# Design review of a minibinder against a DUF3168 domain-containing protein

The target was a DUF3168 domain-containing protein from Mycobacteriales.

Target sequence: MARSVVAAARAVAVSGLPGVPVSQRVTSAPPRFVRISRAGGPRDRYIDRALILVECYASTAAGAPDGPQAEADATALLDAFEVAASGGPWAGLWVSDWEPGGLVDYENPQYPKHSRFQFTGTLFVLRI

Starting binder: SREEFERTVPELRTAEIEDLIRHIRRILEANAASITSEDPETRALYANLENFFEVLQKEHARRQ

In silico complex, binder last:
Amino acid sequence: MARSVVAAARAVAVSGLPGVPVSQRVTSAPPRFVRISRAGGPRDRYIDRALILVECYASTAAGAPDGPQAEADATALLDAFEVAASGGPWAGLWVSDWEPGGLVDYENPQYPKHSRFQFTGTLFVLRI
Amino acid sequence: SREEFERTVPELRTAEIEDLIRHIRRILEANAASITSEDPETRALYANLENFFEVLQKEHARRQ
């Protein structure tokens, strides 16, 4: 099975927020979860410069939006991606660099019981 | 495989070779202890990366 950059990004996110569900597709909406997807970026034969989107969702125990938790989760993941850029392989792919984008407080009307903080960034992945 | 990489690298533009060298060097320098790790899987993983690095450096030097 060919390894994907989103799988590598997911592995980094799981390491940064242990116990929080991380997926490319959201099939349920637990109180805390993370969605990771590829938003673009060029790829040549050996280097993928993937622009990824990371969305951190959080709700309180009472079922209301939890802005502070969503922001804390997004901040922790930004830190995790910084650390990953100096580490070994993630999901079988070498991660050589990370260029973070901005952190945004951005509600999603599809999930009215959650706050969403999101960020983009370029994950540099060697396909060797 | 190293052999497949050796066949492909001459086809790359010099800028692509330089990009790969830069990115691989960054990984190897950050993880220098892993090259001599007591874990055989870790050693093999980084040794393979070093093999690719050497192939790139050889081709880059040939072009100079």

All structures and binding effects described here were computed, and none has been tested experimentally.

## The central helix and the target's Trp94 and Ser96

Trial 1. After A30S+N31Y+L49V, predicted affinity was level with that of the starting design, which was kept. Binder Tyr31 traded asparagine's hydrogen bond to the target's Ser86 backbone for one to Gly88, and lay against Trp94. Binder Ser30 still touched target Ser86, and the smaller Val49 still reached target Trp94 and Ile128.

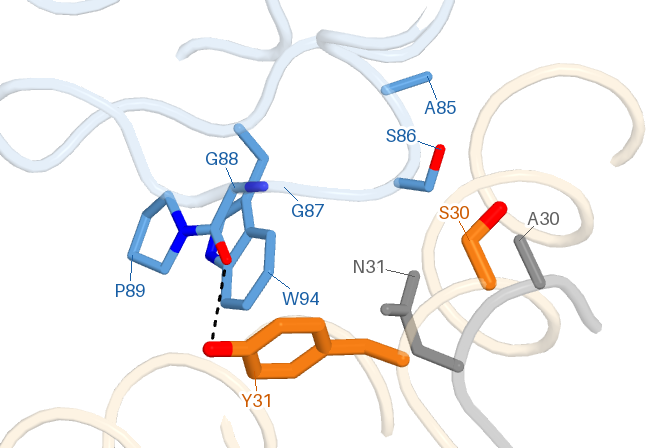
N31Y and A30S are shown with old side chains in gray, new ones in orange, and target residues, including Ser86, Gly88 and Trp94, in blue. Here and below, any dashes link polar atoms that lie close in one sampled model; the text goes by what most predictions agree on, which may be fewer bonds.

Trial 2. The computed verdict on L12W+H23V+L49Y was a large loss in affinity. Binder His23 had hydrogen-bonded to target Ser96 and rested on Phe124; valine, short and nonpolar, did neither. Binder Trp12 and Tyr49 gained hydrogen bonds to target Tyr46 and the Ile128 backbone, respectively. Losing the histidine was a plausible cause, though either added ring may have contributed.

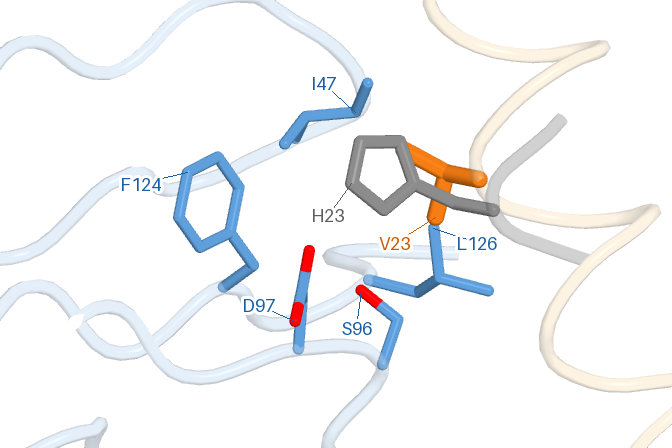
H23V is shown with target Ile47, Ser96, Phe124 and Leu126.

Trial 3. E16S+A30L+N31F left the binder's predicted hold far looser. Serine removed a negative charge near target Asp44, while the other edits put bulky hydrophobic groups where the binder had met target Ser86. The variant could not be placed reliably, so no contacts explained the loss.

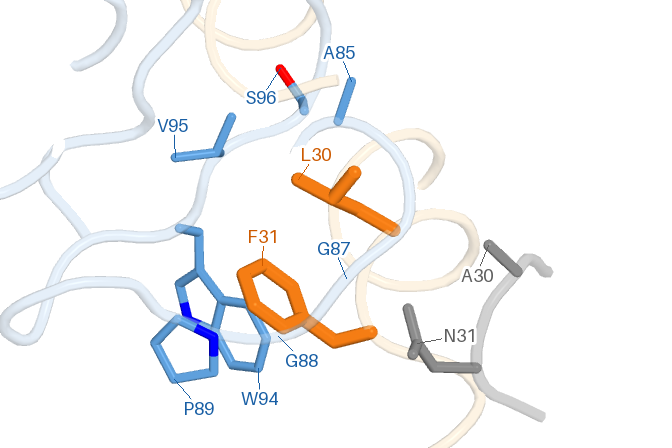
N31F and A30L are overlaid on the earlier design's pose, near target Ala85, Gly87 and Trp94.

Trial 4. After N31L+L49Y+F52V, predicted affinity fell far below that of the best design so far. Binder Leu31 touched target Trp94 but could not replace asparagine's hydrogen bond. Binder Val52 stayed against target Ile128, whose backbone again bonded to the binder's Tyr49. A second large loss with Tyr49 suggested that an aliphatic residue suited that spot better, although the edit was never isolated.

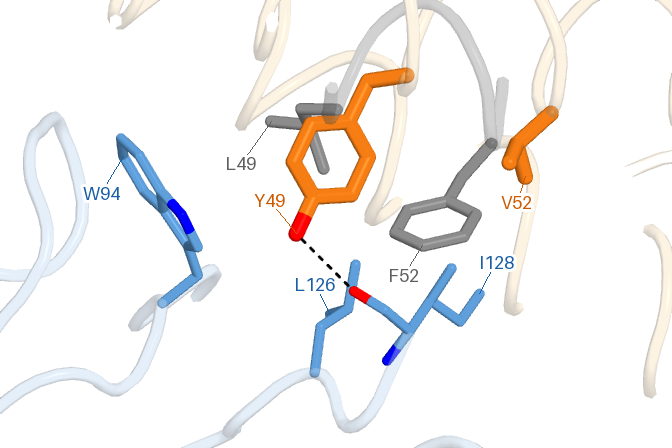
L49Y and F52V appear beside target Trp94, Leu126 and Ile128.

Trial 5. The prediction for E16R+I27Q+F52Y was a loss in affinity. Binder Gln27 hydrogen-bonded to target Trp94 and the Ser96 backbone but gave up isoleucine's contact with Leu126; burying an amide may have cost more than those bonds returned. Binder Arg16 paired with target Asp44 but approached the like-charged Arg49. Binder Tyr52 remained on target Ile128.

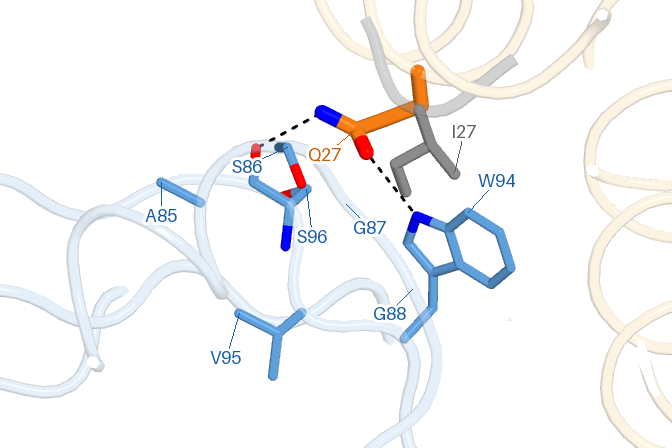
I27Q is shown with target Trp94, Val95 and Ser96.

Trial 6. R26Y+I27Q+N31S loosened the modelled hold. Binder Arg26 had formed a salt bridge with target Asp97 and a hydrogen bond to the Ser96 backbone, whereas tyrosine found no lasting partner. Binder Gln27 repeated its polar contacts, and Ser31 touched target Trp94 without bonding to Ser86. The missing arginine probably accounted for part of the loss.

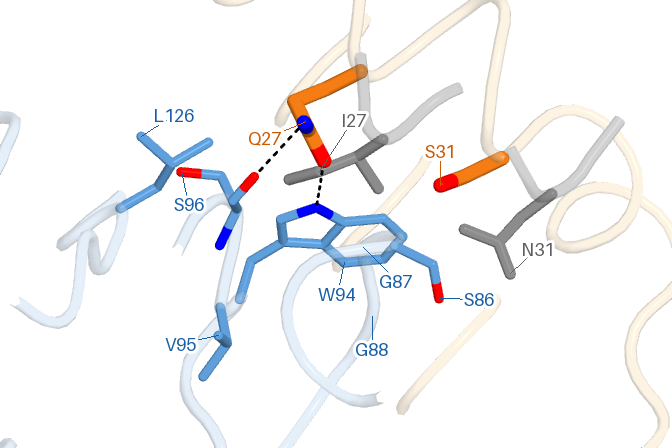
I27Q and N31S appear with target Ser86, Trp94 and Ser96.

Trial 7. After L12E+I27V+N51D, the binder showed a large gain in predicted affinity, and all three edits were carried forward in the best design so far. Binder Val27 kept isoleucine's contacts with target Trp94 and Ser96, though not Leu126. Binder Glu12 stayed on target Tyr46 and added a salt bridge to Arg45, while the binder's Thr8 and Val9 gained hydrogen bonds to that loop. Binder position 51 made no steady contact before or after. A snugger fit of valine was plausible, but the credit could not be divided.

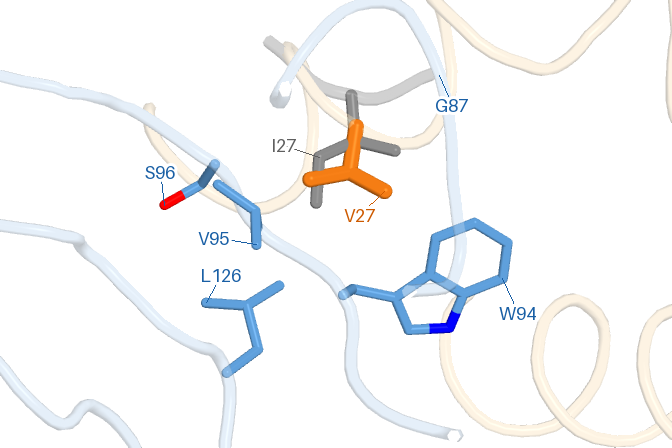
I27V is shown with target Trp94, Ser96 and Leu126.

## The hydrophobic surface from target Ile47 to Trp94

Trial 8. V9A+L45I+Y46K came out as a large predicted loss against the new best design so far. Binder Leu45 had touched target Pro89, Gly92 and Trp94; isoleucine, which branches closer to the backbone, reached only Trp94. Binder Lys46 lost tyrosine's contact with that tryptophan, and Ala9 lost the backbone hydrogen bond to target Tyr46. Thinner cover around target Trp94 was a likely contributor.

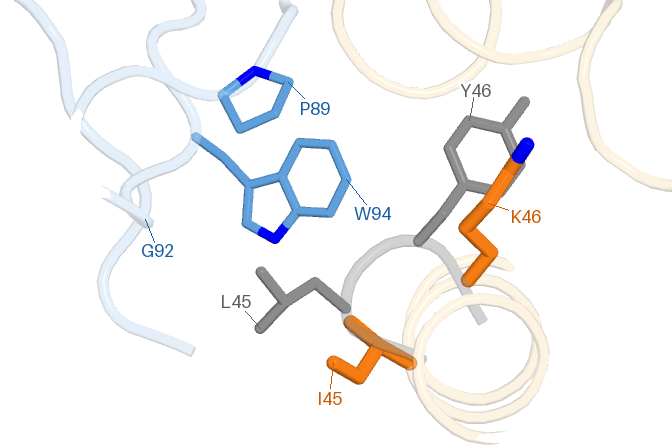
L45I and Y46K appear beside target Pro89, Gly92 and Trp94.

Trial 9. V27Y+N31L+F52W left the expected hold far weaker. Binder Val27 and Asn31 had both lain against target Trp94, and binder Phe52 against target Tyr46 and Ile128. Larger rings may have crowded these sites, but there was no dependable pose in which to check.

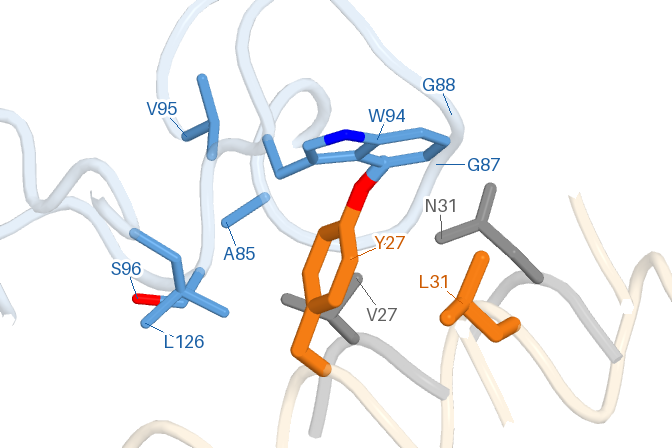
V27Y and N31L are laid onto the earlier design's pose, near target Gly87, Trp94 and Ser96.

Trial 10. After L20S+I24V+V27E, computed affinity dropped steeply. Binder Leu20 had covered target Tyr46 and Ile47, and binder Ile24 had met target Leu126. The edits trimmed that nonpolar surface and put a charge where valine had faced target Trp94. Either could have hurt, but the variant's placement was too uncertain to tell.

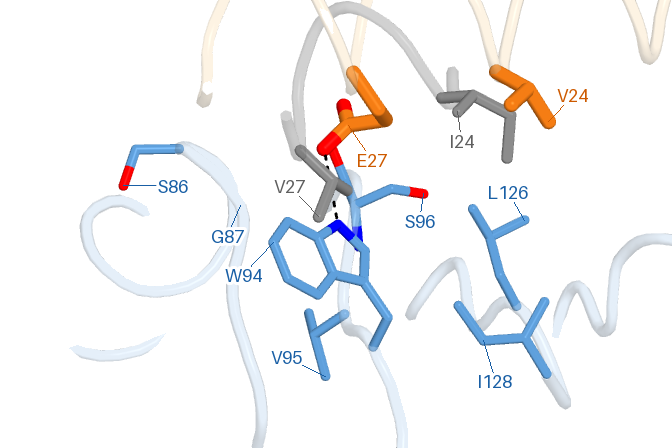
V27E and I24V are overlaid on the earlier design's pose, with target Trp94, Ser96 and Leu126.

Trial 11. The computed verdict on R26V+V27M+T42I was a loss in affinity. Binder Val26 gave up arginine's bonds to target Ser96 and Asp97, and binder Ile42 lost threonine's contact with target Pro89. Binder Met27 still met target Trp94 and Ser96, but the whole binder shifted. The result again pointed to a role for the arginine, though the shift clouded the cause.

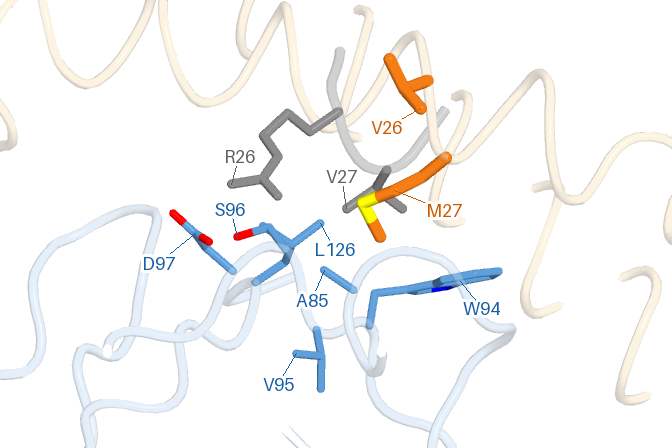
V27M and R26V are shown with target Trp94, Ser96 and Asp97.

Trial 12. V9L+D19L+I24M left the predicted hold much as it was, and the edits were not kept. Binder Leu19 exchanged aspartate's salt bridge with target Arg49 for nonpolar contact with Ile47. Binder Met24 reached target Ile128 instead of Leu126, and binder Leu9 added packing against target Tyr46. These trades may have cancelled out.

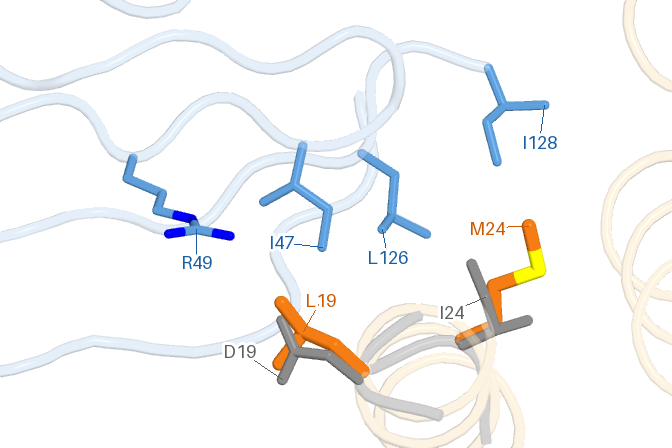
I24M and D19L appear with target Ile47, Arg49, Leu126 and Ile128.

Trial 13. After E12Y+R26K+L45Q, the binder lost predicted affinity. Its Lys26 preserved the salt bridge to target Asp97 but not the bond to the Ser96 backbone, suggesting that arginine offered more than charge. Binder Gln45 bonded to the target's Gly92 backbone and stayed on Trp94, but left Pro89. Binder Tyr12 hydrogen-bonded to target Tyr46 and gave up the salt bridge to Arg45.

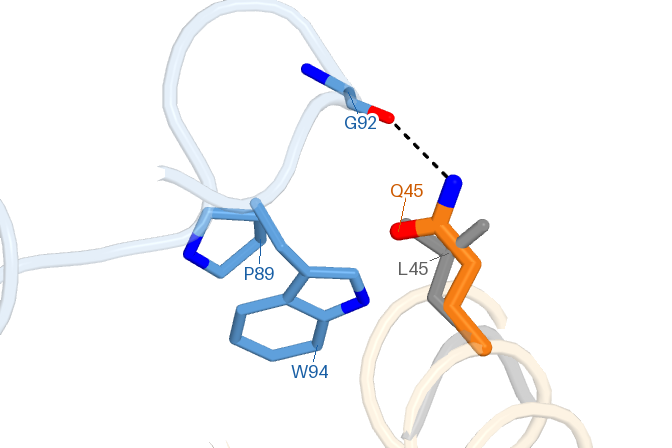
L45Q is shown with target Pro89, Gly92 and Trp94.

## The flanking loops and the adjoining strands

Trial 14. The prediction for E11L+Y46R+F52K was no real difference, so the best design so far stood. Binder Leu11 lost the salt bridge to target Arg45, and binder Arg46 only grazed target Trp94. Binder Lys52 left target Tyr46 but still lay against Ile128, presumably through its hydrocarbon stem. None of the replaced side chains appeared essential.

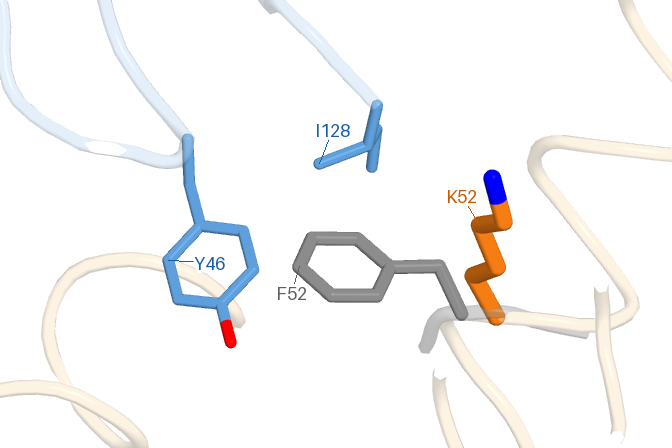
F52K appears beside target Tyr46 and Ile128.

Trial 15. T8S+H23R+N31R made the modelled hold much looser. Binder Arg23 retained histidine's contacts with target Ser96 and Phe124 and gained a salt bridge to Asp97, but left Ile47. Binder Arg31 lost touch with target Trp94, while binder Ser8 kept threonine's hydrogen bonds. The contacts did not readily explain so large a loss.

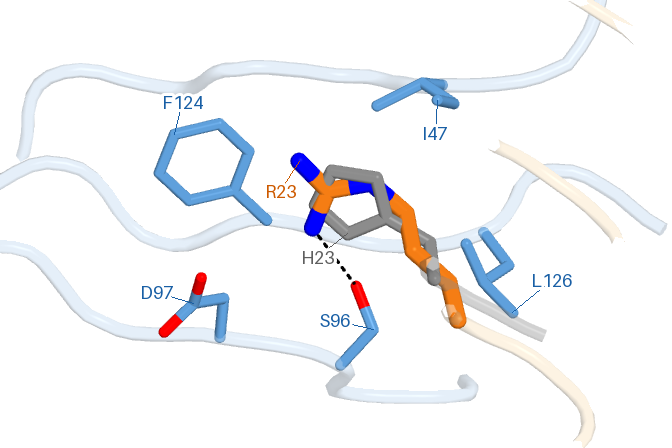
H23R is shown with target Ile47, Ser96, Asp97 and Phe124.

Trial 16. After E12L+I24T+E38A, predicted affinity rose, and this variant became the best design so far. Restoring binder Leu12 kept contact with target Tyr46 without glutamate's salt bridge. Binder Thr24 only brushed target Leu126, and binder position 38 remained without a steady partner. Elsewhere, binder Phe5 settled on target Tyr46, and the binder's Ala30 and Asn31 engaged target Ala85. The edited residues' own contacts did not explain the gain, which may have reflected this reseating.

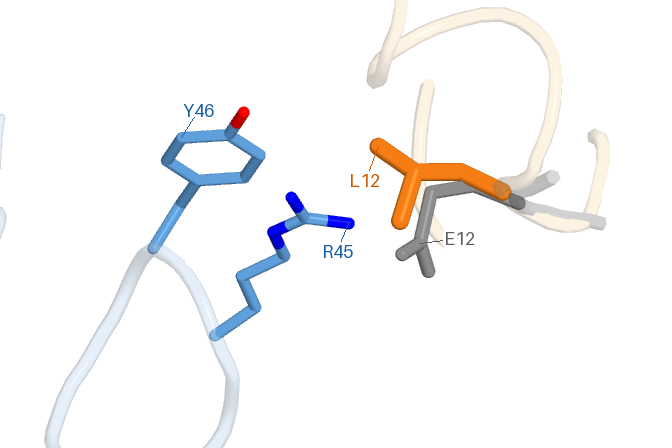
E12L appears beside target Arg45 and Tyr46.

Trial 17. F5D+L12K+A30M came out about even in predicted affinity and was not carried forward. Binder Asp5 hydrogen-bonded to target Tyr46 but lost phenylalanine's contact with Ile128. Binder Lys12 paired with target Asp44 as binder Glu11 parted from target Arg45, possibly an even exchange. Binder Met30 extended from target Ala85 to Ser86 with no evident benefit.

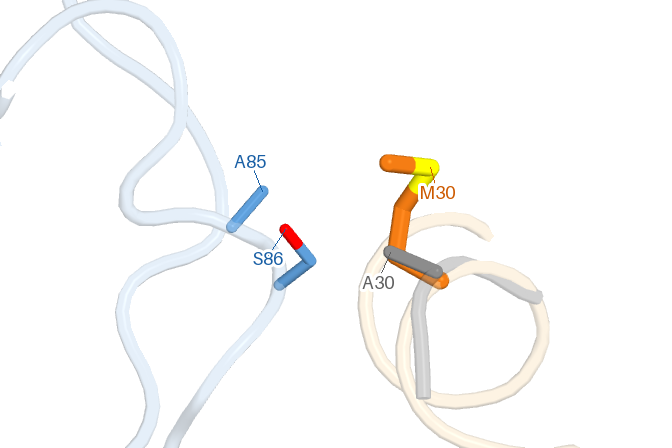
A30M is shown with target Ala85 and Ser86.

Trial 18. N31Q+E50Q+K58R left the expected hold essentially unchanged, and the edits were dropped. Binder Gln31 kept asparagine's contact with target Trp94 and its bonds to the Ala85 and Gly87 backbones, though not Gly88, so the longer amide seemed to do a similar job. Binder positions 50 and 58 had no lasting target contact in either form.

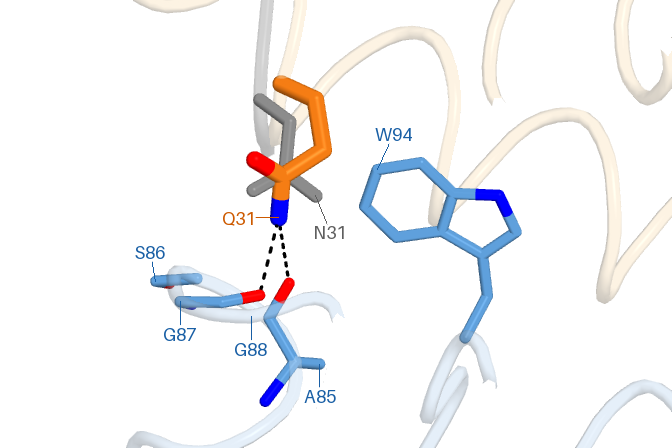
N31Q appears with target Ala85, Gly87, Gly88 and Trp94.

## The interface as a whole

The best design overall came from trial 16. It differed from the start by I24T+I27V+E38A+N51D and had far higher predicted affinity, with a confidently modelled interface.

Final binder: SREEFERTVPELRTAEIEDLIRHTRRVLEANAASITSADPETRALYANLEDFFEVLQKEHARRQ

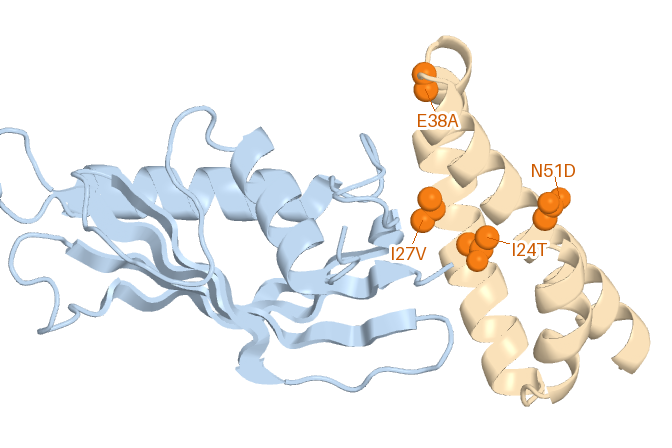
The final complex is shown with the target in pale blue, the binder in pale orange, and side chains that differ from the start as orange spheres.

Because edits always came in groups, preferences at single positions remained inferences. The predictions favored a central binder helix with a compact hydrophobic residue at position 27, facing target Trp94 and Ser96. Valine there accompanied the largest gain, while glutamine, glutamate, methionine and tyrosine appeared only in losses. On the same helix, they favored Leu20 against target Tyr46 and Ile47, His23 for both packing and hydrogen bonding at target Ser96, and Arg26 to link target Asp97 with the Ser96 backbone. An amide at binder position 31 suited the backbone of the target's Ala85 to Gly88 loop, though tyrosine was also tolerated.

On the binder's third helix, the predictions favored Leu45 over target Pro89 and Trp94, and leucine or valine at position 49 between target Trp94 and Ile128. Binder positions 5, 11, 12, 19, 24, 30, 46 and 52 accepted quite different chemistry in at least one combination. The changes to avoid were polar or bulky residues at binder position 27, tyrosine at 49, and replacement of Leu20, His23, Arg26 or Leu45. An added hydrogen bond or salt bridge was no assurance of higher predicted affinity.